# Substitutions in a minibinder designed against RecX

The target is the regulatory protein RecX from the Vibrio harveyi group.

Target sequence: MSKCNDTQIKRRIERILQRYPKATSKEVRQHLMLTVRVSYLYPYFIPFYENRLIDDSADIQRAIRTMMKKHLGFSVIAKKLSCEGYNFLQVEQALMLLQAEFEHVAQTKRCKIARFGSEQPIDEHHQSQMVMYLQKKGHRLTDIWSVLRDEHFEF

Starting binder sequence: MTEEEREKIRRRMKFLRVFLKKTKEDLELAEELLRKARERLREYEEEGASEEEIERVRRWIRYLEEEIEENKRSIRFLEERLRELEEELR

Predicted complex (target, then binder):
Amino acid sequence: MSKCNDTQIKRRIERILQRYPKATSKEVRQHLMLTVRVSYLYPYFIPFYENRLIDDSADIQRAIRTMMKKHLGFSVIAKKLSCEGYNFLQVEQALMLLQAEFEHVAQTKRCKIARFGSEQPIDEHHQSQMVMYLQKKGHRLTDIWSVLRDEHFEF
Amino acid sequence: MTEEEREKIRRRMKFLRVFLKKTKEDLELAEELLRKARERLREYEEEGASEEEIERVRRWIRYLEEEIEENKRSIRFLEERLRELEEELR
């Protein structure tokens, strides 16, 4: 009795996967046609992720490629992948592999150059704008300091 | 102190508060990922996963532990800087 609503959602996911056995988590959510947050539905997907019945690998790799081209920092990439309701086992594997090859300082430099060019900041206001932008894009404070000046940035 | 100087301090404080909020969110995410990674390591050790798989998870755990400490240091720095600026406005 305490799990009646849970059982209904689980059965609907099962029926969707019977009809569409290669559906991604996003496609399953679309078929559920529920107007709720991804975070609300996520617990019902966990058994299907654990049983490897939903494969998000292509969607995850596409998202990573897009975010890498936008020069996003690792923390924002991790956040975005963790919040999209993807198969958590596949997100974890993708993050482990990405981290092993992730060049933090180089990615921060690419992001800085793409937005501001190769020039260093000219005053405190300009520096604050760069730091805020780079942190918003997921770059670590230590990497930002490494890219912007020989001397340490002071708040 | 001039009003121009006071307004510059207020803008800097606003900037630091945004930065602090983002850093705290990053800390929370890293802590969640670390909990999951530690759980994964236990499962791999119980199941007899390959040494390569186990080492990959251990490297991931080390990265997350370092990221957590970095975020904690940044939070302490930002909070102290905010207290200093608040004192300057009094």
């Amino acid at each position: 009795m305490s799990k009646c609503n849970d059982t209904q959602i689980k059965r609907r996911i099962e029926r969707i996967l019977q009809r569409y056995p290669k559906a991604t988590s996003k496609e399953v959510r679309q078929h559920l046609m529920l107007t709720v947050r991804v975070s609300y539905l996520y617990p019902y997907f966990i058994p299907f992720y654990e049983n490897r019945l939903i494969d998000d690998s292509a969607d995850i790799q596409r998202a990573i490629r897009t975010m890498m081209k936008k020069h996003l920092g690792f923390s924002v990439i991790a956040k975005k992948l963790s919040c999209e309701g993807y198969n958590f086992l596949q997100v974890e594997q993708a993050l482990m592999l990405l981290q092993a090859e992730f060049e933090h300082v180089a990615q921060t430099k690419r992001c800085k150059i793409a937005r501001f060019g190769s020039e260093q900041p000219i005053d405190e206001h300009h520096q604050s704008q760069m730091v805020m932008y780079l942190q918003k894009k997921g770059h670590r404070l230590t990497d930002i300091w490494s890219v912007l000046r020989d001397e340490h940035f002071e708040f | 102190m001039t009003e121009e100087e006071r307004e510059k301090i207020r803008r800097r404080m606003k900037f630091l508060r945004v930065f602090l909020k983002k850093t705290k969110e990053d800390l929370e995410l890293a802590e969640e990922l670390l909990r999951k990674a530690r759980e994964r390591l236990r499962e791999y050790e119980e199941e007899g996963a390959s040494e390569e798989e186990i080492e990959r998870v251990r490297r991931w755990i080390r990265y997350l532990e370092e990221e957590i400490e970095e975020n904690k240091r940044s939070i302490r720095f930002l909070e102290e800087r905010l207290r200093e600026l608040e004192e300057e406005l009094r």

All structures and binding outcomes described here are computer predictions, not measurements.

## 1. R40W + W60N

Binder Arg40, on helix 1, forms a salt bridge with target Glu92, while Trp60, on helix 2, lies against the target's Phe74, Leu95, Met96 and Gln99. What follows from changing both?

Predicted affinity decreases sharply, and the variant cannot be reliably placed on RecX. Tryptophan cannot replace arginine's charge, and asparagine is small and polar for such a greasy patch, so either substitution could be responsible.

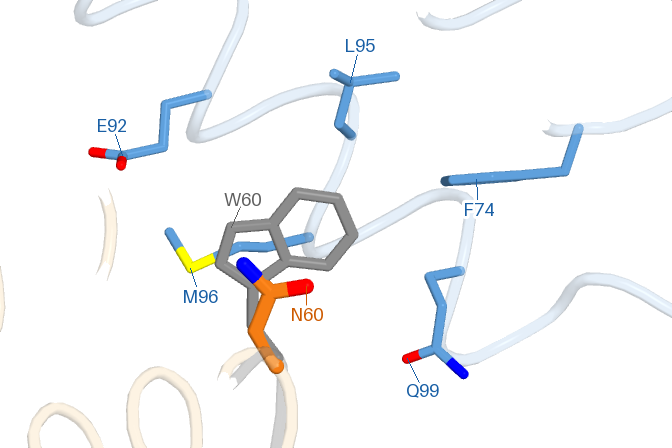
W60N overlaid on the parent pose near target Phe74, Leu95, Met96 and Gln99, with the old side chain gray, the new one orange and target residues blue. Throughout, dashed lines are the polar contacts of just the one model drawn; the description keeps to bonds found in a majority of the models.

## 2. R56Q + S74R

On binder helix 2, Arg56 rests against target Met96 and Leu97, and Ser74 grazes target Leu141. How do glutamine and arginine fare in their places?

The modelled interaction gets much weaker. Gln56 keeps Met96 but loses Leu97, and Arg74 finds no lasting partner. A shorter reach at 56 and an unpaired charge near a leucine are both plausible costs.

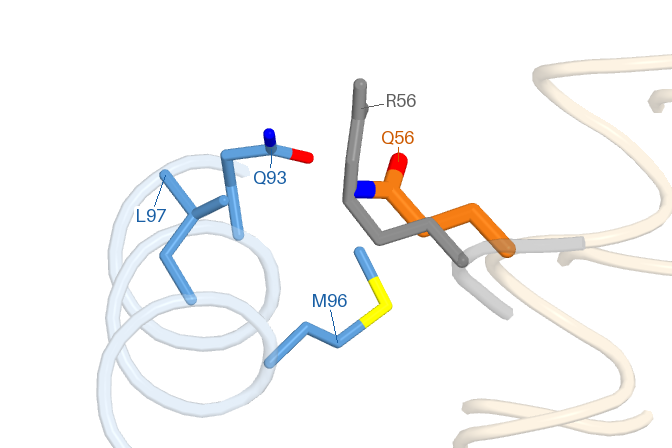
R56Q beside target Gln93, Met96 and Leu97.

## 3. K8V + R12F

Lys8 and Arg12, a turn apart on binder helix 1, both form salt bridges with target Glu124. What happens when they become hydrophobic?

The pair is predicted to diminish binding greatly, leaving no trustworthy pose. Neither valine nor phenylalanine can pair with a carboxylate, which suggests that Glu124 needs a positive partner.

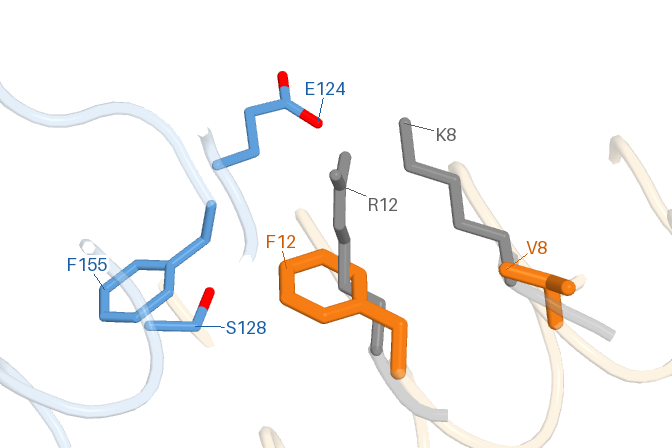
K8V + R12F overlaid on the parent pose near target Glu124, Ser128 and Phe155.

## 4. W60Q + Y63W

Binder Trp60 covers target Phe74, Leu95, Met96 and Gln99, and its helix 2 neighbor Tyr63 meets Phe74, Gln99 and His104. What does moving the tryptophan one turn along do?

Predicted affinity decreases steeply, and the binding arrangement becomes uncertain. A tryptophan at 63 probably cannot cover the surface vacated at 60, and may itself fit poorly.

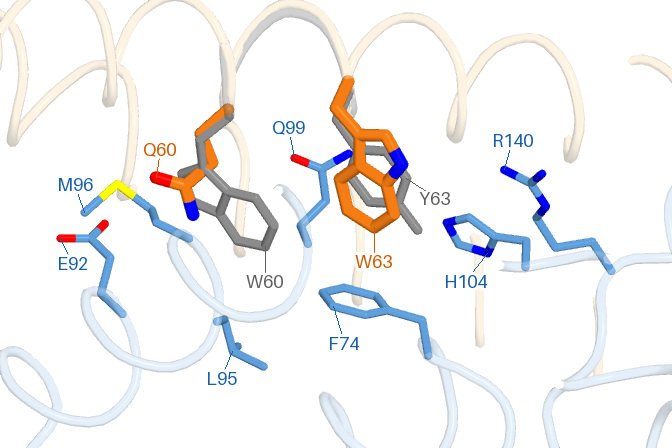
W60Q + Y63W overlaid on the parent pose near target Phe74, Leu95, Met96, Gln99 and His104.

## 5. R12L + A37I

On binder helix 1, Arg12 pairs with target Glu124, and Ala37 just reaches target Glu92. How does the complex respond to branched hydrophobic residues here?

The modelled interaction gets far weaker, with no dependable placement. Lys8 remains, so losing the charge at 12 may be enough to hurt, although isoleucine could also crowd Glu92.

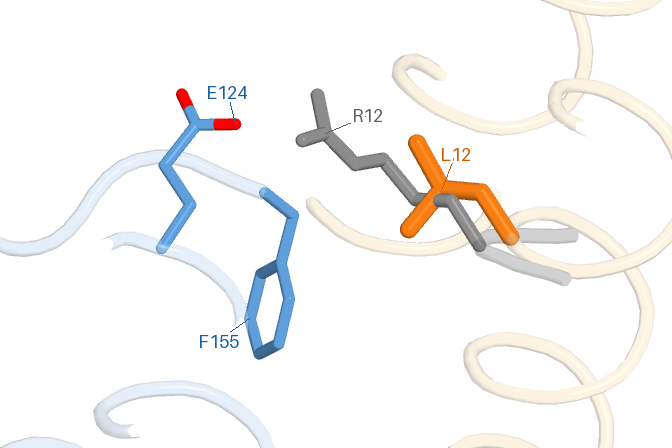
R12L overlaid on the parent pose near target Glu124 and Phe155.

## 6. Y63H + R81Y

Binder Tyr63 touches target Phe74, Gln99 and His104. Farther along helix 2, Arg81 hydrogen-bonds to the backbone of target Phe155. What is the effect of a new ring at each?

Predicted affinity decreases greatly. His63 hydrogen-bonds to Gln99 but leaves Phe74 and His104, while Tyr81 keeps the backbone bond and leans on Phe155. Binder Thr23 also loses its hydrogen bond to target Gln135. Other variants tolerate similar losses, so the contacts do not explain the size of the drop.

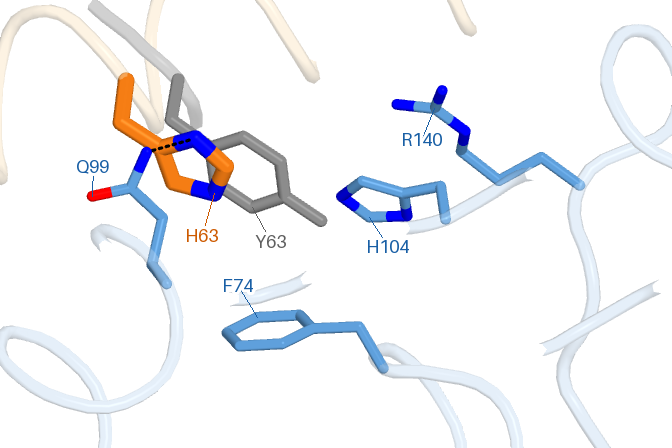
Y63H with target Phe74, Gln99, His104 and Arg140.

## 7. A37S + R56K

Ala37 on binder helix 1 brushes target Glu92, and Arg56 on helix 2 lies along target Met96 and Leu97. Do these conservative substitutions matter?

They are predicted to diminish binding substantially. Ser37 gains a hydrogen bond to Glu92, but Lys56 only skims Met96, and binder Tyr63 parts from target His104. Charge is preserved at 56, so arginine's broader shape may be what counts, though serine's part is unresolved.

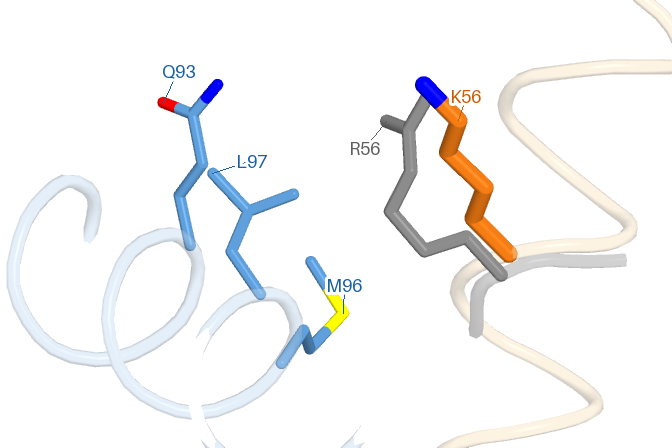
R56K next to target Gln93, Met96 and Leu97.

## 8. K8E + T23R

On binder helix 1, Lys8 forms a salt bridge with target Glu124, and Thr23 hydrogen-bonds to target Gln135. What comes of reversing one charge and adding another?

The modelled interaction gets much weaker. Glu8 makes no persistent contact, Arg23 bonds to the backbone of Gln135, and binder Val57 slips off target Met96. Repulsion between Glu8 and Glu124 is one likely contributor.

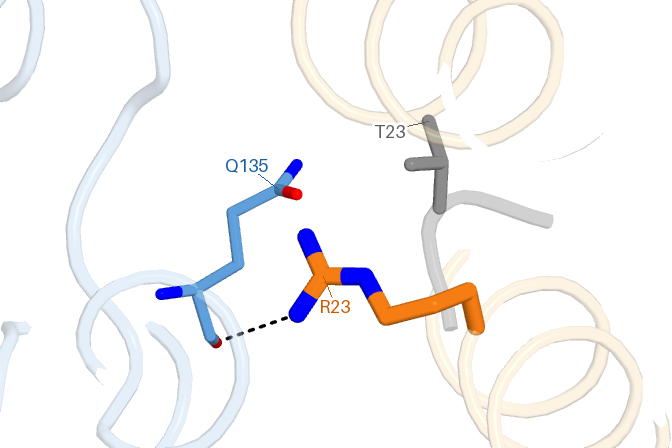
T23R beside target Gln135.

## 9. L16A + Y63F

Leu16 on binder helix 1 rests against target Phe155, and Tyr63 on helix 2 meets target Phe74, Gln99 and His104. What does trimming both side chains do?

Predicted affinity increases, and this variant becomes the parent sequence. Phe63 keeps the tyrosine's partners, while Ala16 hardly reaches Phe155. Binder Arg12 gains a salt bridge to target Glu154, Phe19 reaches target Ile144, and Asp26 hydrogen-bonds to target Ser75, although the hydrogen bonds from binder Phe19 and Thr23 to Gln135 disappear. Less bulk may let the helices settle differently, but neither substitution can be credited alone.

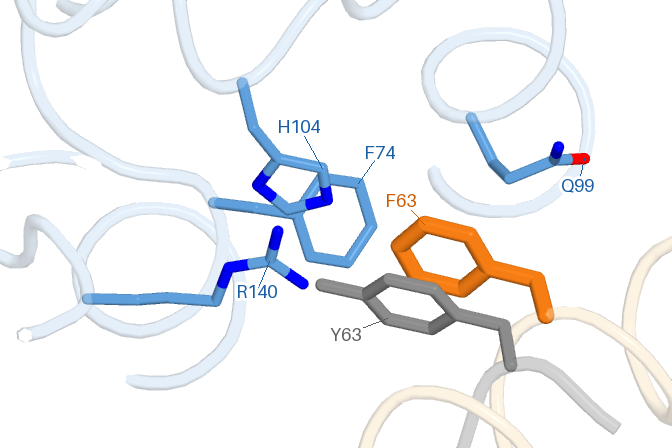
Y63F with target Phe74, Gln99, His104 and Arg140.

## 10. V57W + W60Q

On binder helix 2, Val57 touches target Met96, while Trp60 spans Phe74, Leu95, Met96 and Gln99. How does shifting the tryptophan one turn earlier work out?

The shift is predicted to diminish binding severely. Trp57 reaches Glu92 and Met96, but Gln60 holds only Met96 and Gln99, giving up Phe74 and Leu95. Helix 1 contacts also rearrange, with binder Phe19 leaving target Leu141 and Ile144. This patch appears to need its large ring at 60.

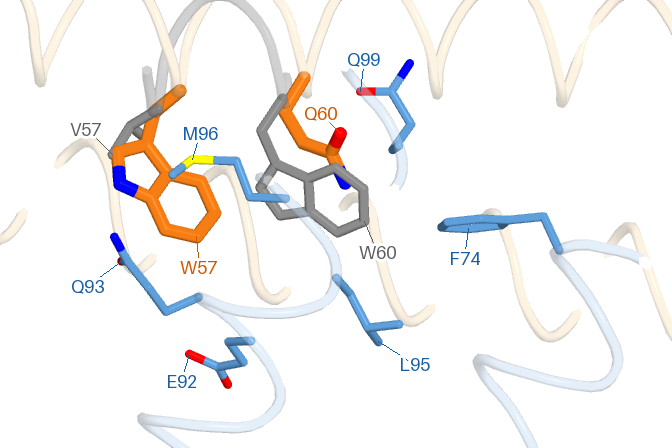
V57W + W60Q among target Phe74, Glu92, Leu95, Met96 and Gln99.

## 11. F15R + A37M

Phe15 on binder helix 1 sits against target Ser128, Met132 and Phe155, and Ala37 lightly contacts target Glu92. What do long, flexible side chains do here?

Predicted affinity decreases drastically, and no reliable complex emerges. Arginine puts a charge against a largely nonpolar surface, a likely penalty, and methionine may be too bulky at 37.

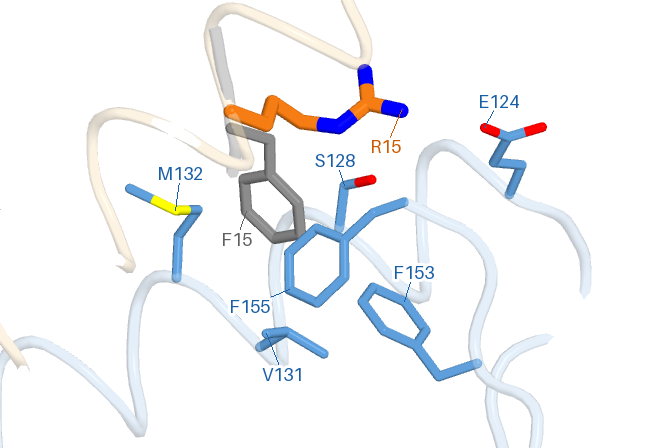
F15R overlaid on the parent pose near target Ser128, Val131, Met132 and Phe155.

## 12. F63L + E67Q

Binder Phe63 contacts target Phe74, Gln99 and His104. One turn along helix 2, Glu67 hydrogen-bonds to His104 and forms a salt bridge with target Arg140. What if the ring and the charge both go?

The modelled interaction gets far weaker, and the pose is no longer credible. Glutamine resembles glutamate in shape but cannot offset the charge of Arg140. That may be the main cost, though leucine's fit is not tested separately.

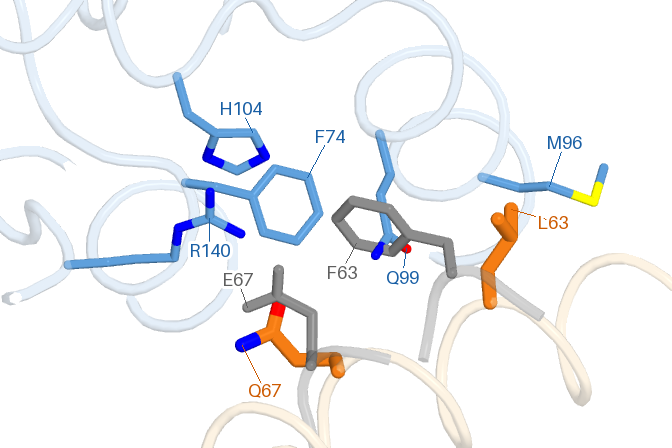
F63L + E67Q with target Phe74, Gln99, His104 and Arg140.

## 13. R12K + F15Y

On binder helix 1, Arg12 forms salt bridges with target Glu124 and Glu154 and touches Phe155, while Phe15 meets target Ser128, Met132 and Phe155. How do their close chemical relatives compare?

The pair is predicted to boost binding and is carried into the parent sequence. Lys12 lies against Glu124, keeping that salt bridge alone. Tyr15 retains Ser128 and Met132 and trades Phe155 for target His125, to which it hydrogen-bonds. Binder Arg11 also reaches His125, and Phe19 regains its backbone bond to target Gln135. Engaging His125 plausibly outweighs the contacts lost around target Leu141, Ile144 and Trp145.

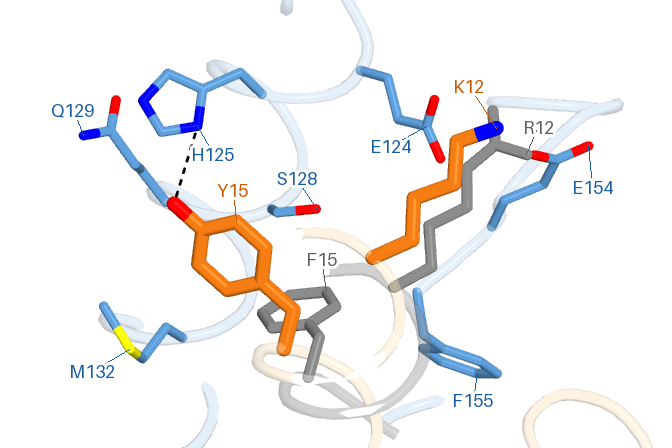
R12K + F15Y with target Glu124, His125, Ser128, Met132, Glu154 and Phe155.

## 14. R11K + K36E

Arg11 and Lys36, on binder helix 1, lean on target His125 and Phe88, respectively. What results from a shorter base and a reversed charge?

Predicted affinity is essentially unchanged, so the parent sequence stays. Lys11 has no stable partner, Glu36 sits near the similarly charged target Glu92, and binder Lys12 fits less closely against Glu124. These changes look unfavorable, so the positions may simply contribute little.

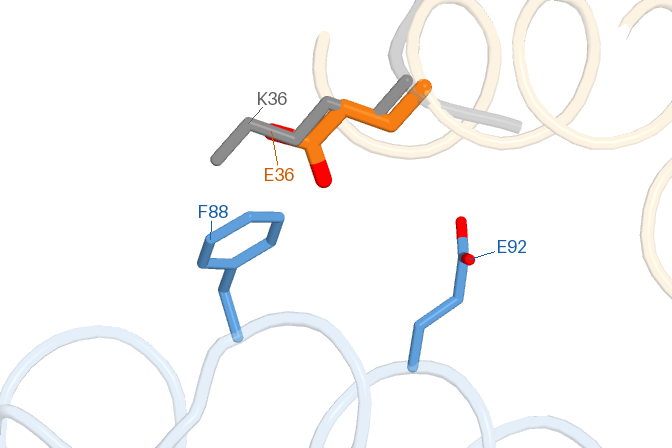
K36E near target Phe88 and Glu92.

## 15. K22Y + D26M

Midway along binder helix 1, Lys22 touches target Gln135, and Asp26 hydrogen-bonds to target Ser75. What happens with larger, uncharged replacements?

The modelled interaction holds about level, and neither substitution is kept. Tyr22 contacts target Gln135 and Lys136, while Met26 reaches Ser75, Gly138 and His139. Binder Glu70 gains a salt bridge to target Arg140. Losing the Ser75 hydrogen bond and the contact between binder Phe19 and target Leu141 may cancel these gains.

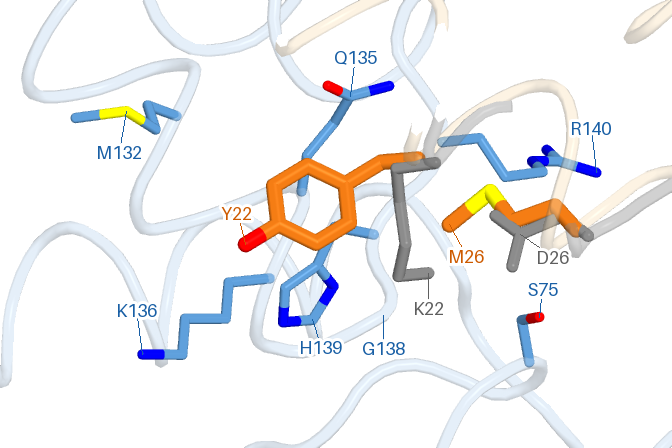
K22Y + D26M with target Ser75, Gln135, Lys136, Gly138 and His139.

## 16. F63Q + E70R

On binder helix 2, Phe63 meets target Phe74, Gln99 and His104, and Glu70 hydrogen-bonds to target Thr142. How do glutamine and arginine perform here?

Predicted binding stays about the same, and the parent sequence is retained. Gln63 touches only Gln99. Arg70 keeps the Thr142 bond and lies against target Arg140 despite their like charges. That added contact might compensate, but a ring at 63 is evidently not always required.

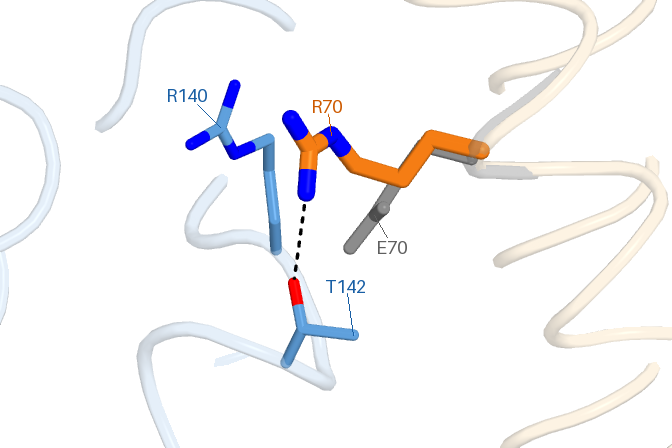
E70R beside target Arg140 and Thr142.

## 17. Y15F + S74I

Tyr15 on binder helix 1 hydrogen-bonds to target His125 and touches Ser128 and Met132, while Ser74 on helix 2 grazes target Leu141 and Thr142. What does removing both hydroxyls do?

Predicted affinity decreases. Phe15 contacts Met132 and Phe155 but leaves His125 and Ser128, and Ile74 settles against Leu141. Binder Arg11 loses His125, and Lys8 replaces Lys12 as the partner of Glu124. The tyrosine hydroxyl probably helps position this end of the helix, although isoleucine may share the blame.

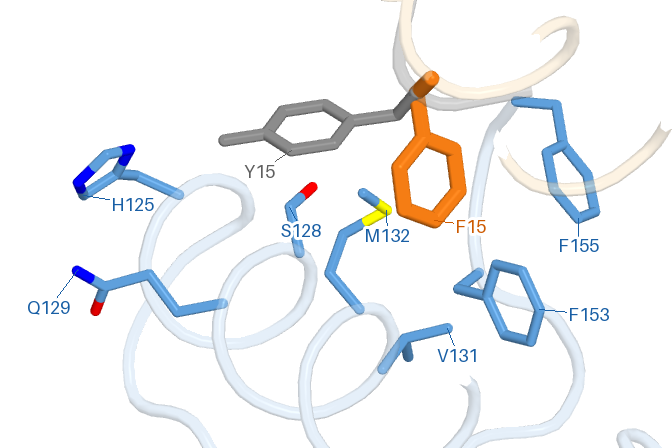
Y15F among target His125, Ser128, Met132 and Phe155.

## What the predictions favor against RecX

The best design is variant 13, which carries R12K + F15Y + L16A + Y63F. Its interface is confidently modelled, and its predicted affinity is far above that of the starting binder.

Final binder sequence: MTEEEREKIRRKMKYARVFLKKTKEDLELAEELLRKARERLREYEEEGASEEEIERVRRWIRFLEEEIEENKRSIRFLEERLRELEEELR

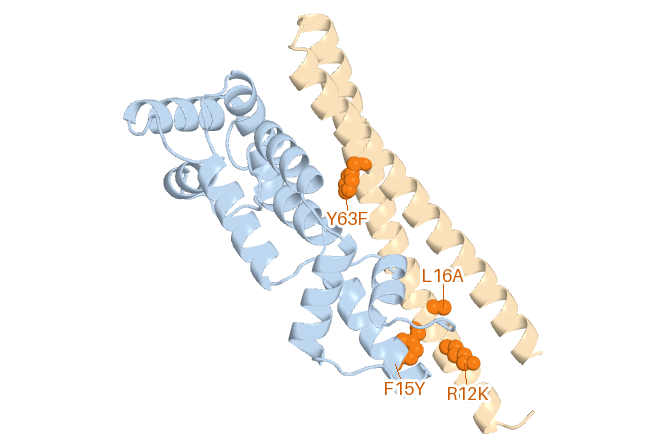
The whole final complex, with the target pale blue, the binder pale orange and side chains that differ from the start as orange spheres.

Because substitutions come in pairs, preferences at single positions are inferences. On binder helix 1, the predictions favor a positive residue at 12 for target Glu124 and tyrosine at 15 for His125, Ser128 and Met132, with room for a small alanine at 16. Binder Phe19, never varied, covers target Val131, Met132, Leu141 and Phe155, and Arg40 pairs with target Glu92.

On helix 2, they favor tryptophan at 60 over target Phe74, Leu95 and Met96, and glutamate at 67 opposite Arg140. Phenylalanine suits 63, though glutamine is tolerated alongside Arg70. Binder positions 11, 22, 26, 36 and 70 appear more forgiving.

The predictions argue against small polar residues at 60, hydrophobic ones at 12, arginine at 15 and removing the charge at 67. Every variant that alters binder Lys8, Ala37, Arg40, Arg56 or Ser74 also has lower predicted affinity, so these are safest left alone.